# Editing a nanobody against ThiS

The target is the bacterial sulfur carrier protein ThiS: MIELTVNGTPKPLPAPCVLRKALDELGFQGRHFAVAINGRFVPRHQYEAFHIEGGEALEVLSPMQGG

The starting nanobody, numbered sequentially like the target, is: QVQLQESGGGLVAAGGSLRLSCAASGNVHEIILMGWYRQAPGKERELVASIVSPRHIKYADSVKGRFTISRDNAKNTVYLAMASLKPEDTAVYYCAAAKLTDDFTNDTSVGAMDYWGQGTQVTVSS

Folding the sequences together gives this model.
């Protein structure tokens, strides 16, 4: 088990994994969000290569709420 | 298509305050970043402030500590509170927005913005 924060809230993961897998485990499906890790935005094409080790601050940010 | 409408510009004495508003309409669910830019006569358009979320705000060094950007998600509106205004702040202020794309990295360069308002004049008298 590792732990990271997600939008300020501690969340566990079973093990270190790539960002794409971490997002899936945390319930963030689809493509309608941006991700920042430790204050730096990660473009979507890097989700399969960026490694989550534990202790990161993950922010999952949605676009404006439209009508 | 997104439309941006600025309001709140005007004439104010040095040391005074103004609050700019920018209302977004249309396909606003595409928008991840909103910001304020300004262009003084004879100068290039420059970033003043940008916001993705309360934790991801940028300010130009020249306005830091005097200007505050904020967003009201219920109204799809971004604000620029300007305090301690100086004659050097005189410019046309533009609201701008960028769409969420697969390449999004919070790039605030002028060329990264997808939508622009028409601008509102702010004039600070000495």
């Amino acid at each position: 088990m590792i732990e990271l924060t997600v939008n300020g809230t501690p969340k566990p993961l079973p093990a270190p994994c790539v960002l794409r897998k971490a997002l899936d485990e945390l319930g963030f499906q689809g493509r309608h969000f941006a991700v920042a890790i430790n204050g730096r935005f990660v473009p979507r094409h890097q989700y399969e290569a960026f490694h989550i080790e534990g202790g990161e601050a993950l922010e999952v940010l949605s676009p404006m709420q439209g009508g | 298509q997104v439309q941006l409408q600025e309001s709140g510009g005007g004439l104010v004495a040095a040391g005074g305050s103004l609050r700019l508003s920018c209302a977004a309409s249309g396909n606003v669910h595409e928008i991840i970043l909103m910001g304020w830019y300004r262009q003084a006569p004879g100068k290039e358009r420059e970033l003043v402030a940008s916001i993705v979320s309360p934790r991801h705000i940028k300010y130009a060094d020249s306005v830091k500590g005097r200007f505050t950007i904020s967003r009201d998600n219920a109204k799809n509106t971004v604000y620029l509170a300007m305090a301690s205004l100086k004659p050097e702040d005189t410019a046309v202020y533009y609201c701008a927005a960028a769409k969420l794309t697969d390449d999004f990295t919070n790039d605030t360069s002028v060329g990264a913005m997808d939508y622009w308002g028409q601008g509102t004049q702010v004039t600070v008298s000495s």

All structures and binding effects here are inferred by computation rather than observed.

## Round 1: I31V/R55G/N106S

Binder I31 packs against target M64, their backbones hydrogen-bonded. Binder R55 forms a salt bridge with target E59, and N106 touches target F41. Is I31V/R55G/N106S predicted to increase binding, decrease it or leave it unchanged?

Decrease it, greatly. V31 and S106 keep their partners, but G55 has no steady contact. Losing the charge pair may contribute, and the starting design remains the baseline.

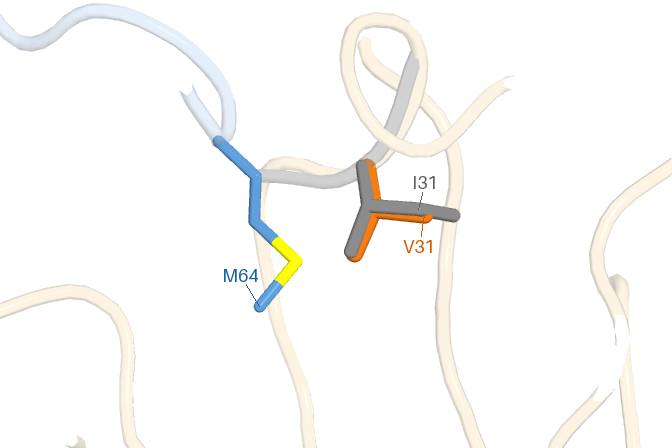
I31V beside target M64, with the old side chain gray, the new one orange and target residues blue. Only one of the repeated predictions is pictured each time, with dashes for its possible hydrogen bonds; the discussion ignores those that don't recur across predictions.

## Round 2: I32W/H56N

Binder I32 rests on target A34, L61 and P63. Binder H56 touches target G39 and F41 and hydrogen-bonds to E59. Would I32W/H56N make the binder better?

Probably not; the prediction is far worse, with no reliable pose. Tryptophan may be too bulky for this hydrophobic patch, and asparagine may cover F41 poorly.

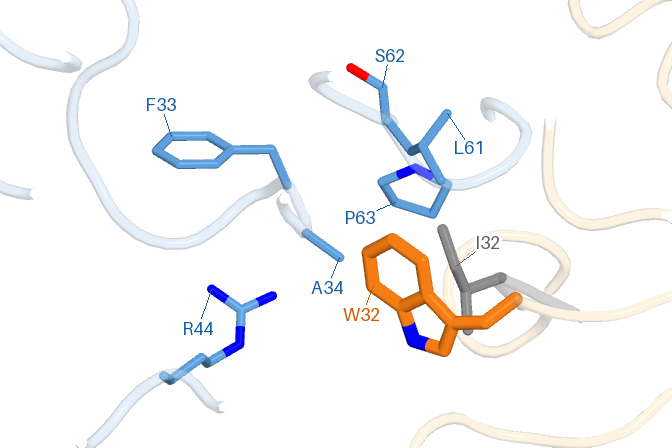
I32W near target A34, L61 and P63.

## Round 3: V52I/S53R/R55F

Binder V52 contacts target F41, S53 grazes target L61, and R55 pairs with target E59. Is V52I/S53R/R55F expected to be neutral for binding?

No, it looks detrimental. I52 adds target L61 and R53 hydrogen-bonds to the S62 and P63 backbones, but F55 and binder H56 both lose E59. The gains apparently fail to repay that loss.

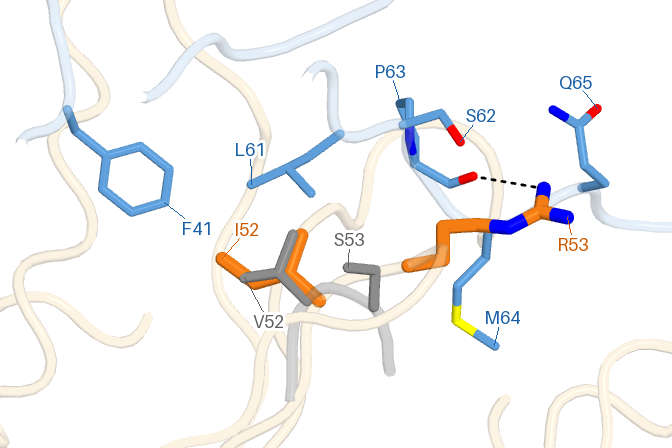
S53R and V52I near target F41, L61, S62 and P63, with the old binder laid onto the new pose.

## Round 4: H29M/L100T

Binder H29 only brushes the target, while L100 lies against target H32, F33, A34 and P63. State whether H29M/L100T is predicted to be favourable or unfavourable for binding.

Strongly unfavourable. M29 reaches target Q65, but T100 hardly touches anything, and binder I31 stops packing on M64. Threonine is probably too short and polar to replace leucine here.

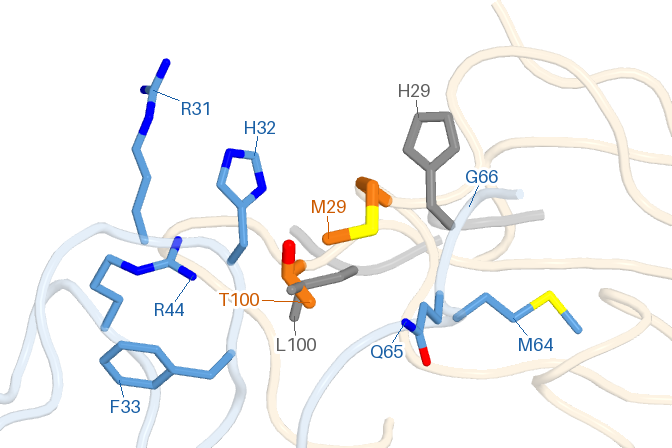
L100T and H29M near target H32, F33 and Q65.

## Round 5: I32T/F104E/T105S

Binder I32 covers target A34, L61 and P63, F104 meets target A34 and F41, and T105 touches target P43. Does I32T/F104E/T105S impair modelled binding?

Yes, severely, and no dependable pose emerges. Polar or charged groups facing a hydrophobic surface would shed water with little in return, a plausible cause.

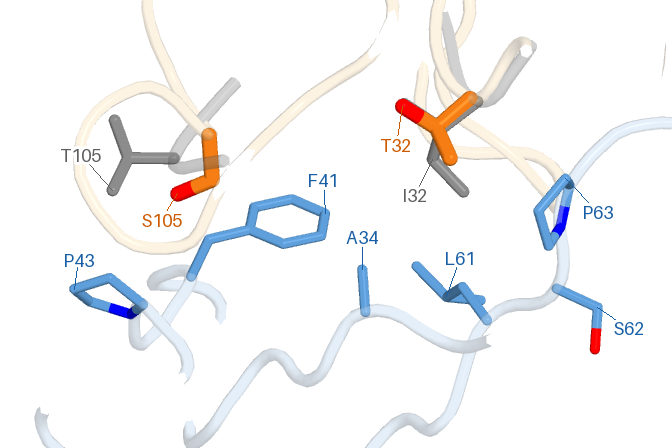
I32T and T105S near target A34, P43 and L61, with the variant laid onto the earlier design's pose.

## Round 6: D103E/T105D

Binder D103 skims target P43 and H45, and T105 leans on P43. Is the D103E/T105D variant predicted to be better than the baseline, worse or the same?

About the same, so the baseline stays. E103 packs against target H45 and D105 keeps P43. These positions may be exposed enough to accept these acids.

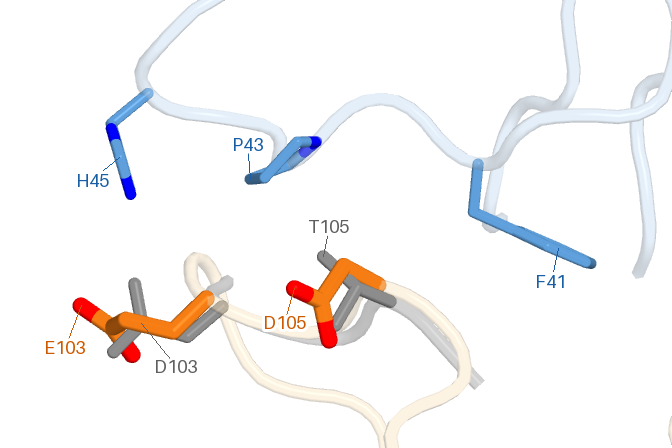
T105D and D103E beside target P43 and H45.

## Round 7: I31N/L100M

Binder I31 holds target M64 through packing and a backbone hydrogen bond, and L100 covers target H32, F33, A34 and P63. How would you classify the computed effect of I31N/L100M on binding: increased, decreased or unchanged?

Sharply decreased. M100 keeps leucine's partners, while N31 retains only the backbone bond, and binder I32 leaves A34. Thinner hydrophobic packing is a likely contributor.

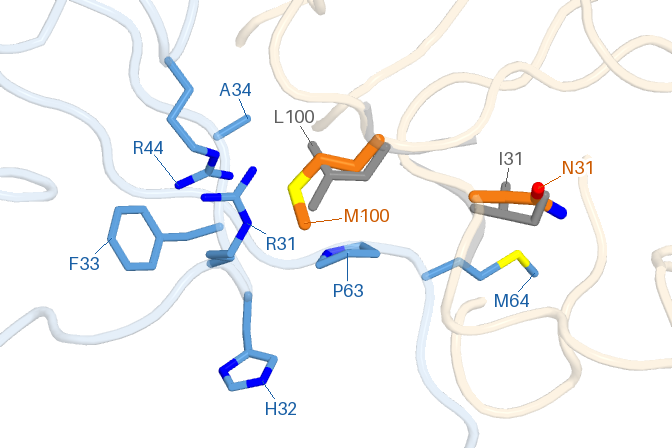
L100M and I31N near target H32, F33, P63 and M64.

## Round 8: S53I/D103L/T105E

Binder S53 lies just within reach of target L61, D103 grazes target P43 and H45, and T105 contacts P43. Would S53I/D103L/T105E improve the binder?

Probably not; it is predicted to be much worse, and its placement is uncertain. The modest original contacts do not explain so large a drop.

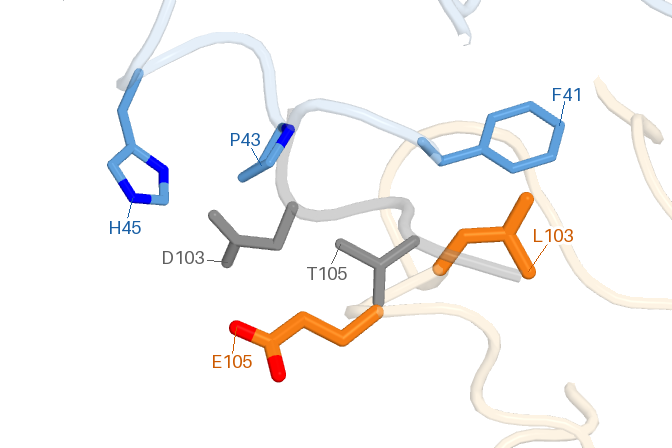
T105E and D103L near target P43 and H45, with the variant laid onto the earlier design's pose.

## Round 9: L100F/D102Y/D103G

Binder L100 packs around target F33, and D103 sits loosely by target H45. Binder D102 forms salt bridges with target R31 and R44, plus a backbone hydrogen bond with R44. Is L100F/D102Y/D103G a neutral change for predicted binding?

No, it is highly detrimental, leaving no trustworthy pose. Tyrosine cannot balance the arginines' charge, and the added rings may crowd the loop.

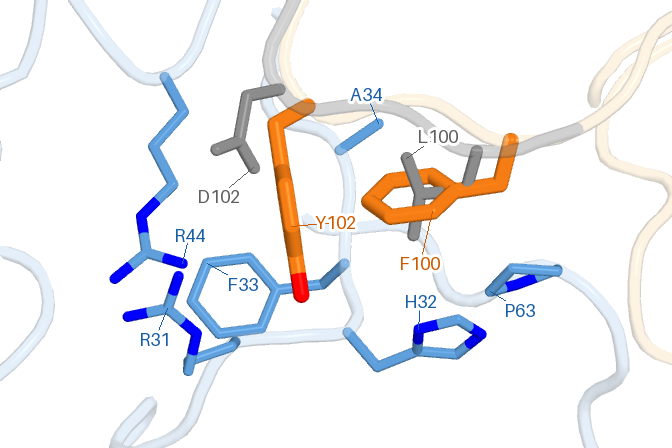
L100F and D102Y near target R31, F33 and R44.

## Round 10: E30Y/D102H/F104Q

Binder E30 brushes target P63, D102 pairs with target R31 and R44, and F104 rests on target A34 and F41. Should E30Y/D102H/F104Q be favourable or unfavourable in the model?

Very unfavourable, with no convincing pose. Removing both a complementary charge and a hydrophobic side chain probably weakens neighbouring anchors together.

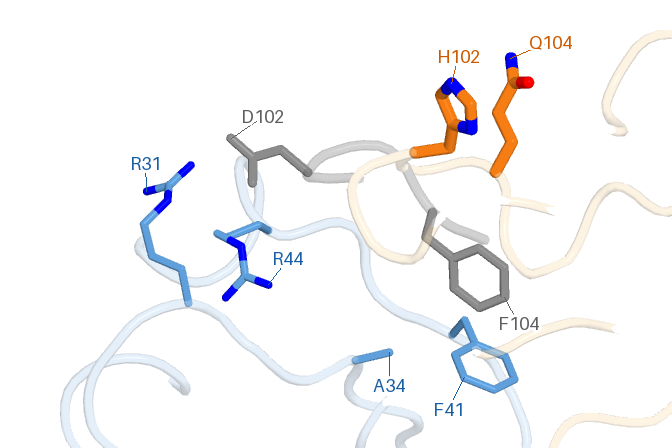
D102H and F104Q near target R31, F41 and R44, with the variant laid onto the earlier design's pose.

## Round 11: V28L/I31M/H56L

Binder V28 touches target G66, I31 holds target M64, and H56 contacts target G39, F41 and E59. Is V28L/I31M/H56L expected to impair binding?

Yes, badly. L28 and M31 keep their partners. L56 still meets F41 and E59 but loses G39 and the E59 hydrogen bond, while binder I32 slips off A34. These shifts do not clearly account for the size of the loss.

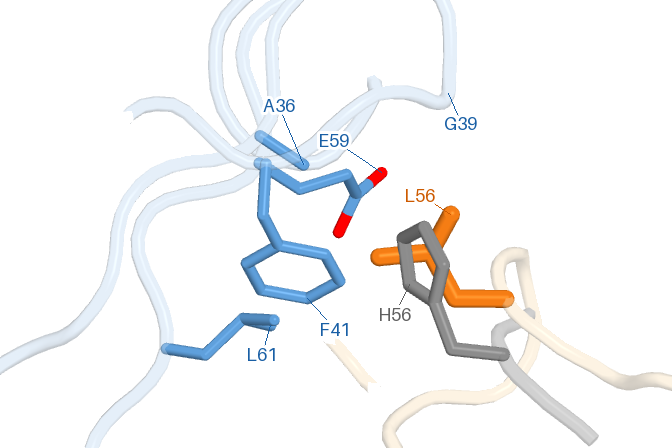
H56L near target G39, F41 and E59.

## Round 12: I31L/D102G/T105G

Binder I31 sits against target M64, D102 against target R31 and R44, and T105 against target P43. Does the I31L/D102G/T105G variant model as better, worse or the same?

Far worse, and the pose is unresolved. The glycines remove the salt bridges and probably loosen the CDR3 loop.

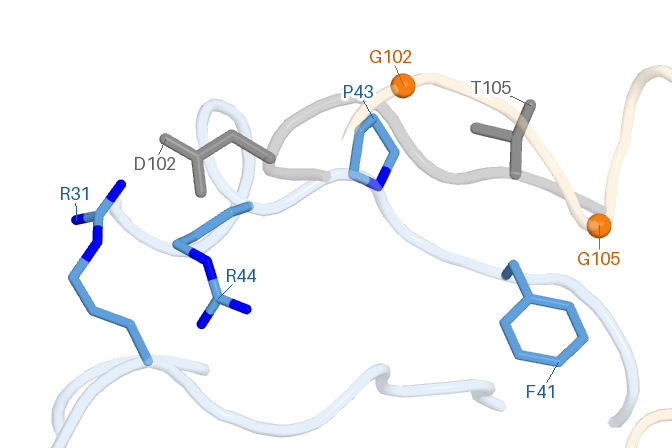
D102G and T105G near target R31, P43 and R44, with the variant laid onto the earlier design's pose.

## Round 13: I32V/M34V/S53R

Binder I32 spans target A34, L61 and P63, M34 packs on target M64, and S53 skims L61. Classify predicted binding after I32V/M34V/S53R as increased, decreased or unchanged.

Greatly decreased. R53 packs against target L61 and hydrogen-bonds to the S62 backbone, but both valines scarcely reach the target. Shortening these side chains probably leaves gaps.

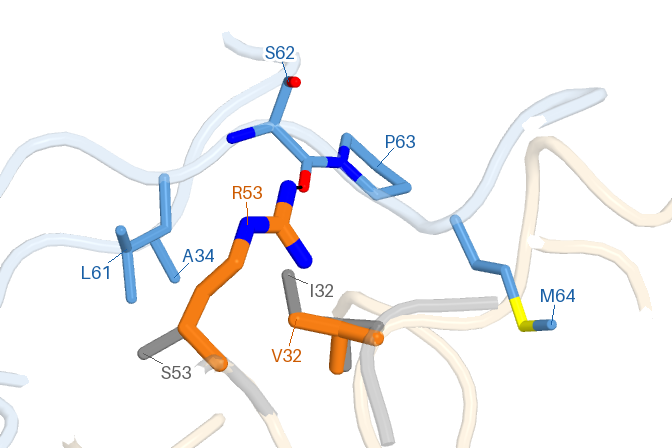
I32V and S53R near target A34, L61, S62 and P63.

## Round 14: S53R/R55T

Binder S53 makes slight contact with target L61, and R55 forms its salt bridge with target E59. Would S53R/R55T make a better binder?

Probably not; predicted binding is about unchanged, and the baseline stays. R53 again engages target L61 and S62, while T55 hydrogen-bonds to E59. Compared with rounds 1 and 3, this suggests that a polar link to E59 can suffice, though R53 may be compensating.

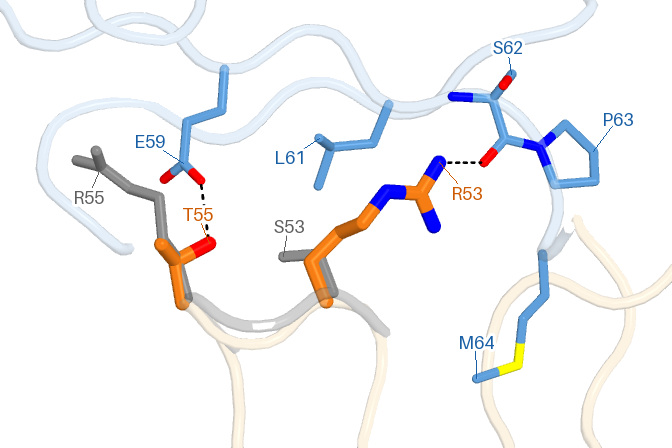
S53R and R55T near target E59, L61 and S62.

## Round 15: I32V/S53D/D102Q

Binder I32 covers the patch around target L61, which S53 just touches, and D102 pairs with target R31 and R44. Is I32V/S53D/D102Q computed to be neutral?

No, it is very detrimental, without a credible pose. Glutamine lacks the charge for salt bridges, valine has less reach, and D53 might repel target E59.

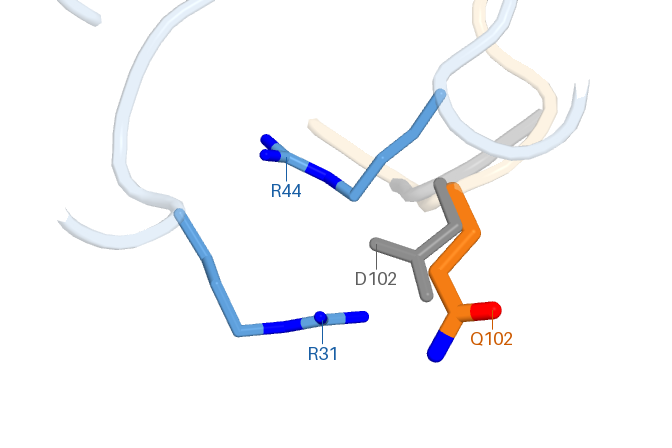
D102Q beside target R31 and R44.

## Round 16: I31L/D102S

Binder I31 contacts target M64, and D102 bridges target R31 and R44. State whether the prediction for I31L/D102S is favourable or unfavourable.

Unfavourable. L31 preserves the M64 contacts, and S102 keeps its packing and backbone bond with R44. The salt bridges vanish, which is the likeliest cause, although the edits are not tested separately.

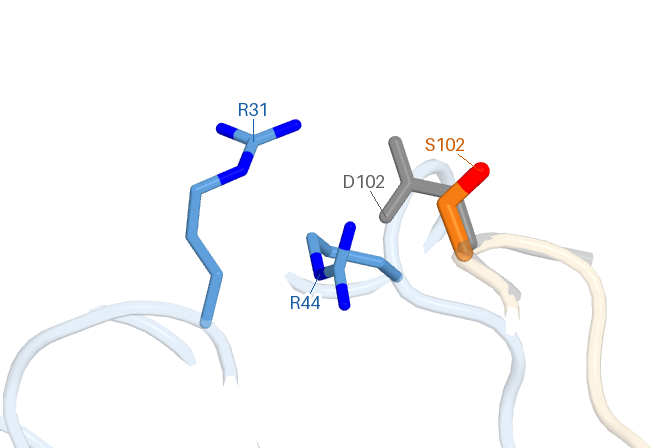
D102S next to target R31 and R44.

## Round 17: I32L/V52G/F104M

Binder I32 rests on target A34, L61 and P63, V52 on target F41, and F104 on A34 and F41. Does I32L/V52G/F104M impair predicted binding?

No, it improves it, and this variant becomes the baseline. L32 adds target F41 and S62, G52 barely meets L61, and M104 keeps F41. Binder S53 now packs on L61 and R55 reaches target N7, while H56 gives up G39 and E59. Removing the valine may make room for leucine to spread across the patch, but no edit can be credited alone.

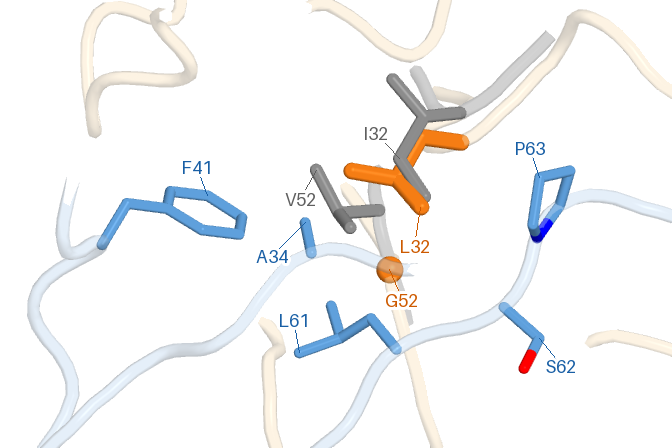
I32L and V52G near target A34, F41, L61, S62 and P63.

## Round 18: L33I/H56M

In the new baseline, binder L33 grazes target F41, and H56 packs against target F41 and L61. Is the L33I/H56M variant expected to bind better, worse or the same?

Better, so both edits are kept. I33 packs on F41, and M56 covers target A36 and E59 as well as F41 and L61. Binder M104 gains A34 as L32 leaves it. Flexible methionine may follow this surface better than the leucine of round 11, though the surrounding residues also differ.

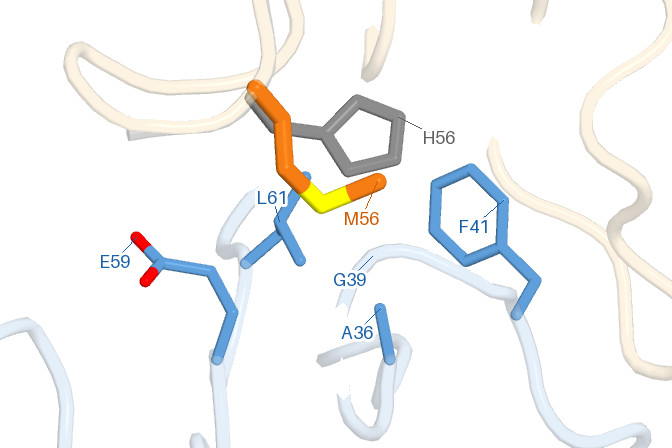
H56M near target A36, F41, E59 and L61.

## The resulting design

The best design carries I32L/L33I/V52G/H56M/F104M. It has a confidently modelled interface and is predicted to bind far better than the start.

Its sequence is: QVQLQESGGGLVAAGGSLRLSCAASGNVHEILIMGWYRQAPGKERELVASIGSPRMIKYADSVKGRFTISRDNAKNTVYLAMASLKPEDTAVYYCAAAKLTDDMTNDTSVGAMDYWGQGTQVTVSS

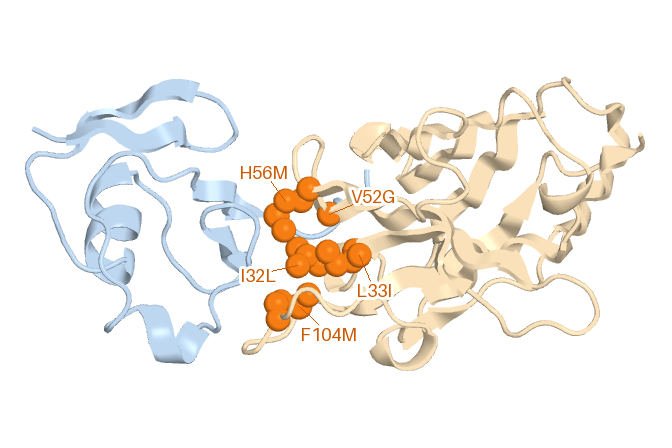
The whole final complex, with the target pale blue, the binder pale orange and side chains that differ from the start as orange spheres.

## What ThiS wants from a binder

The predictions favor broad hydrophobic cover of target A34, A36, F41, L61 and P63. Binder L32, I33, M56 and M104 supply it, alongside a glycine at 52 that may give them room. Binder L100 extends the cover to target H32 and F33. Near the target's tail, they favor keeping binder I31 and M34 against M64, including I31's backbone hydrogen bond.

Around this surface, they favor complementary polar groups: an aspartate at binder 102 for target R31 and R44, and arginine or another hydrogen-bond donor at 55 for target E59. Binder S53 also bonds to E59 in the best design, and N106 to the backbones of target G39 and F41. Binder positions 103 and 105 tolerate the D103E/T105D pair without gain.

The predictions argue against removing the charge at binder 102, replacing I31 or L100, placing short, polar or very bulky residues at 32, and putting polar residues at 104. Because every edit is tested in combination, these preferences remain inferences.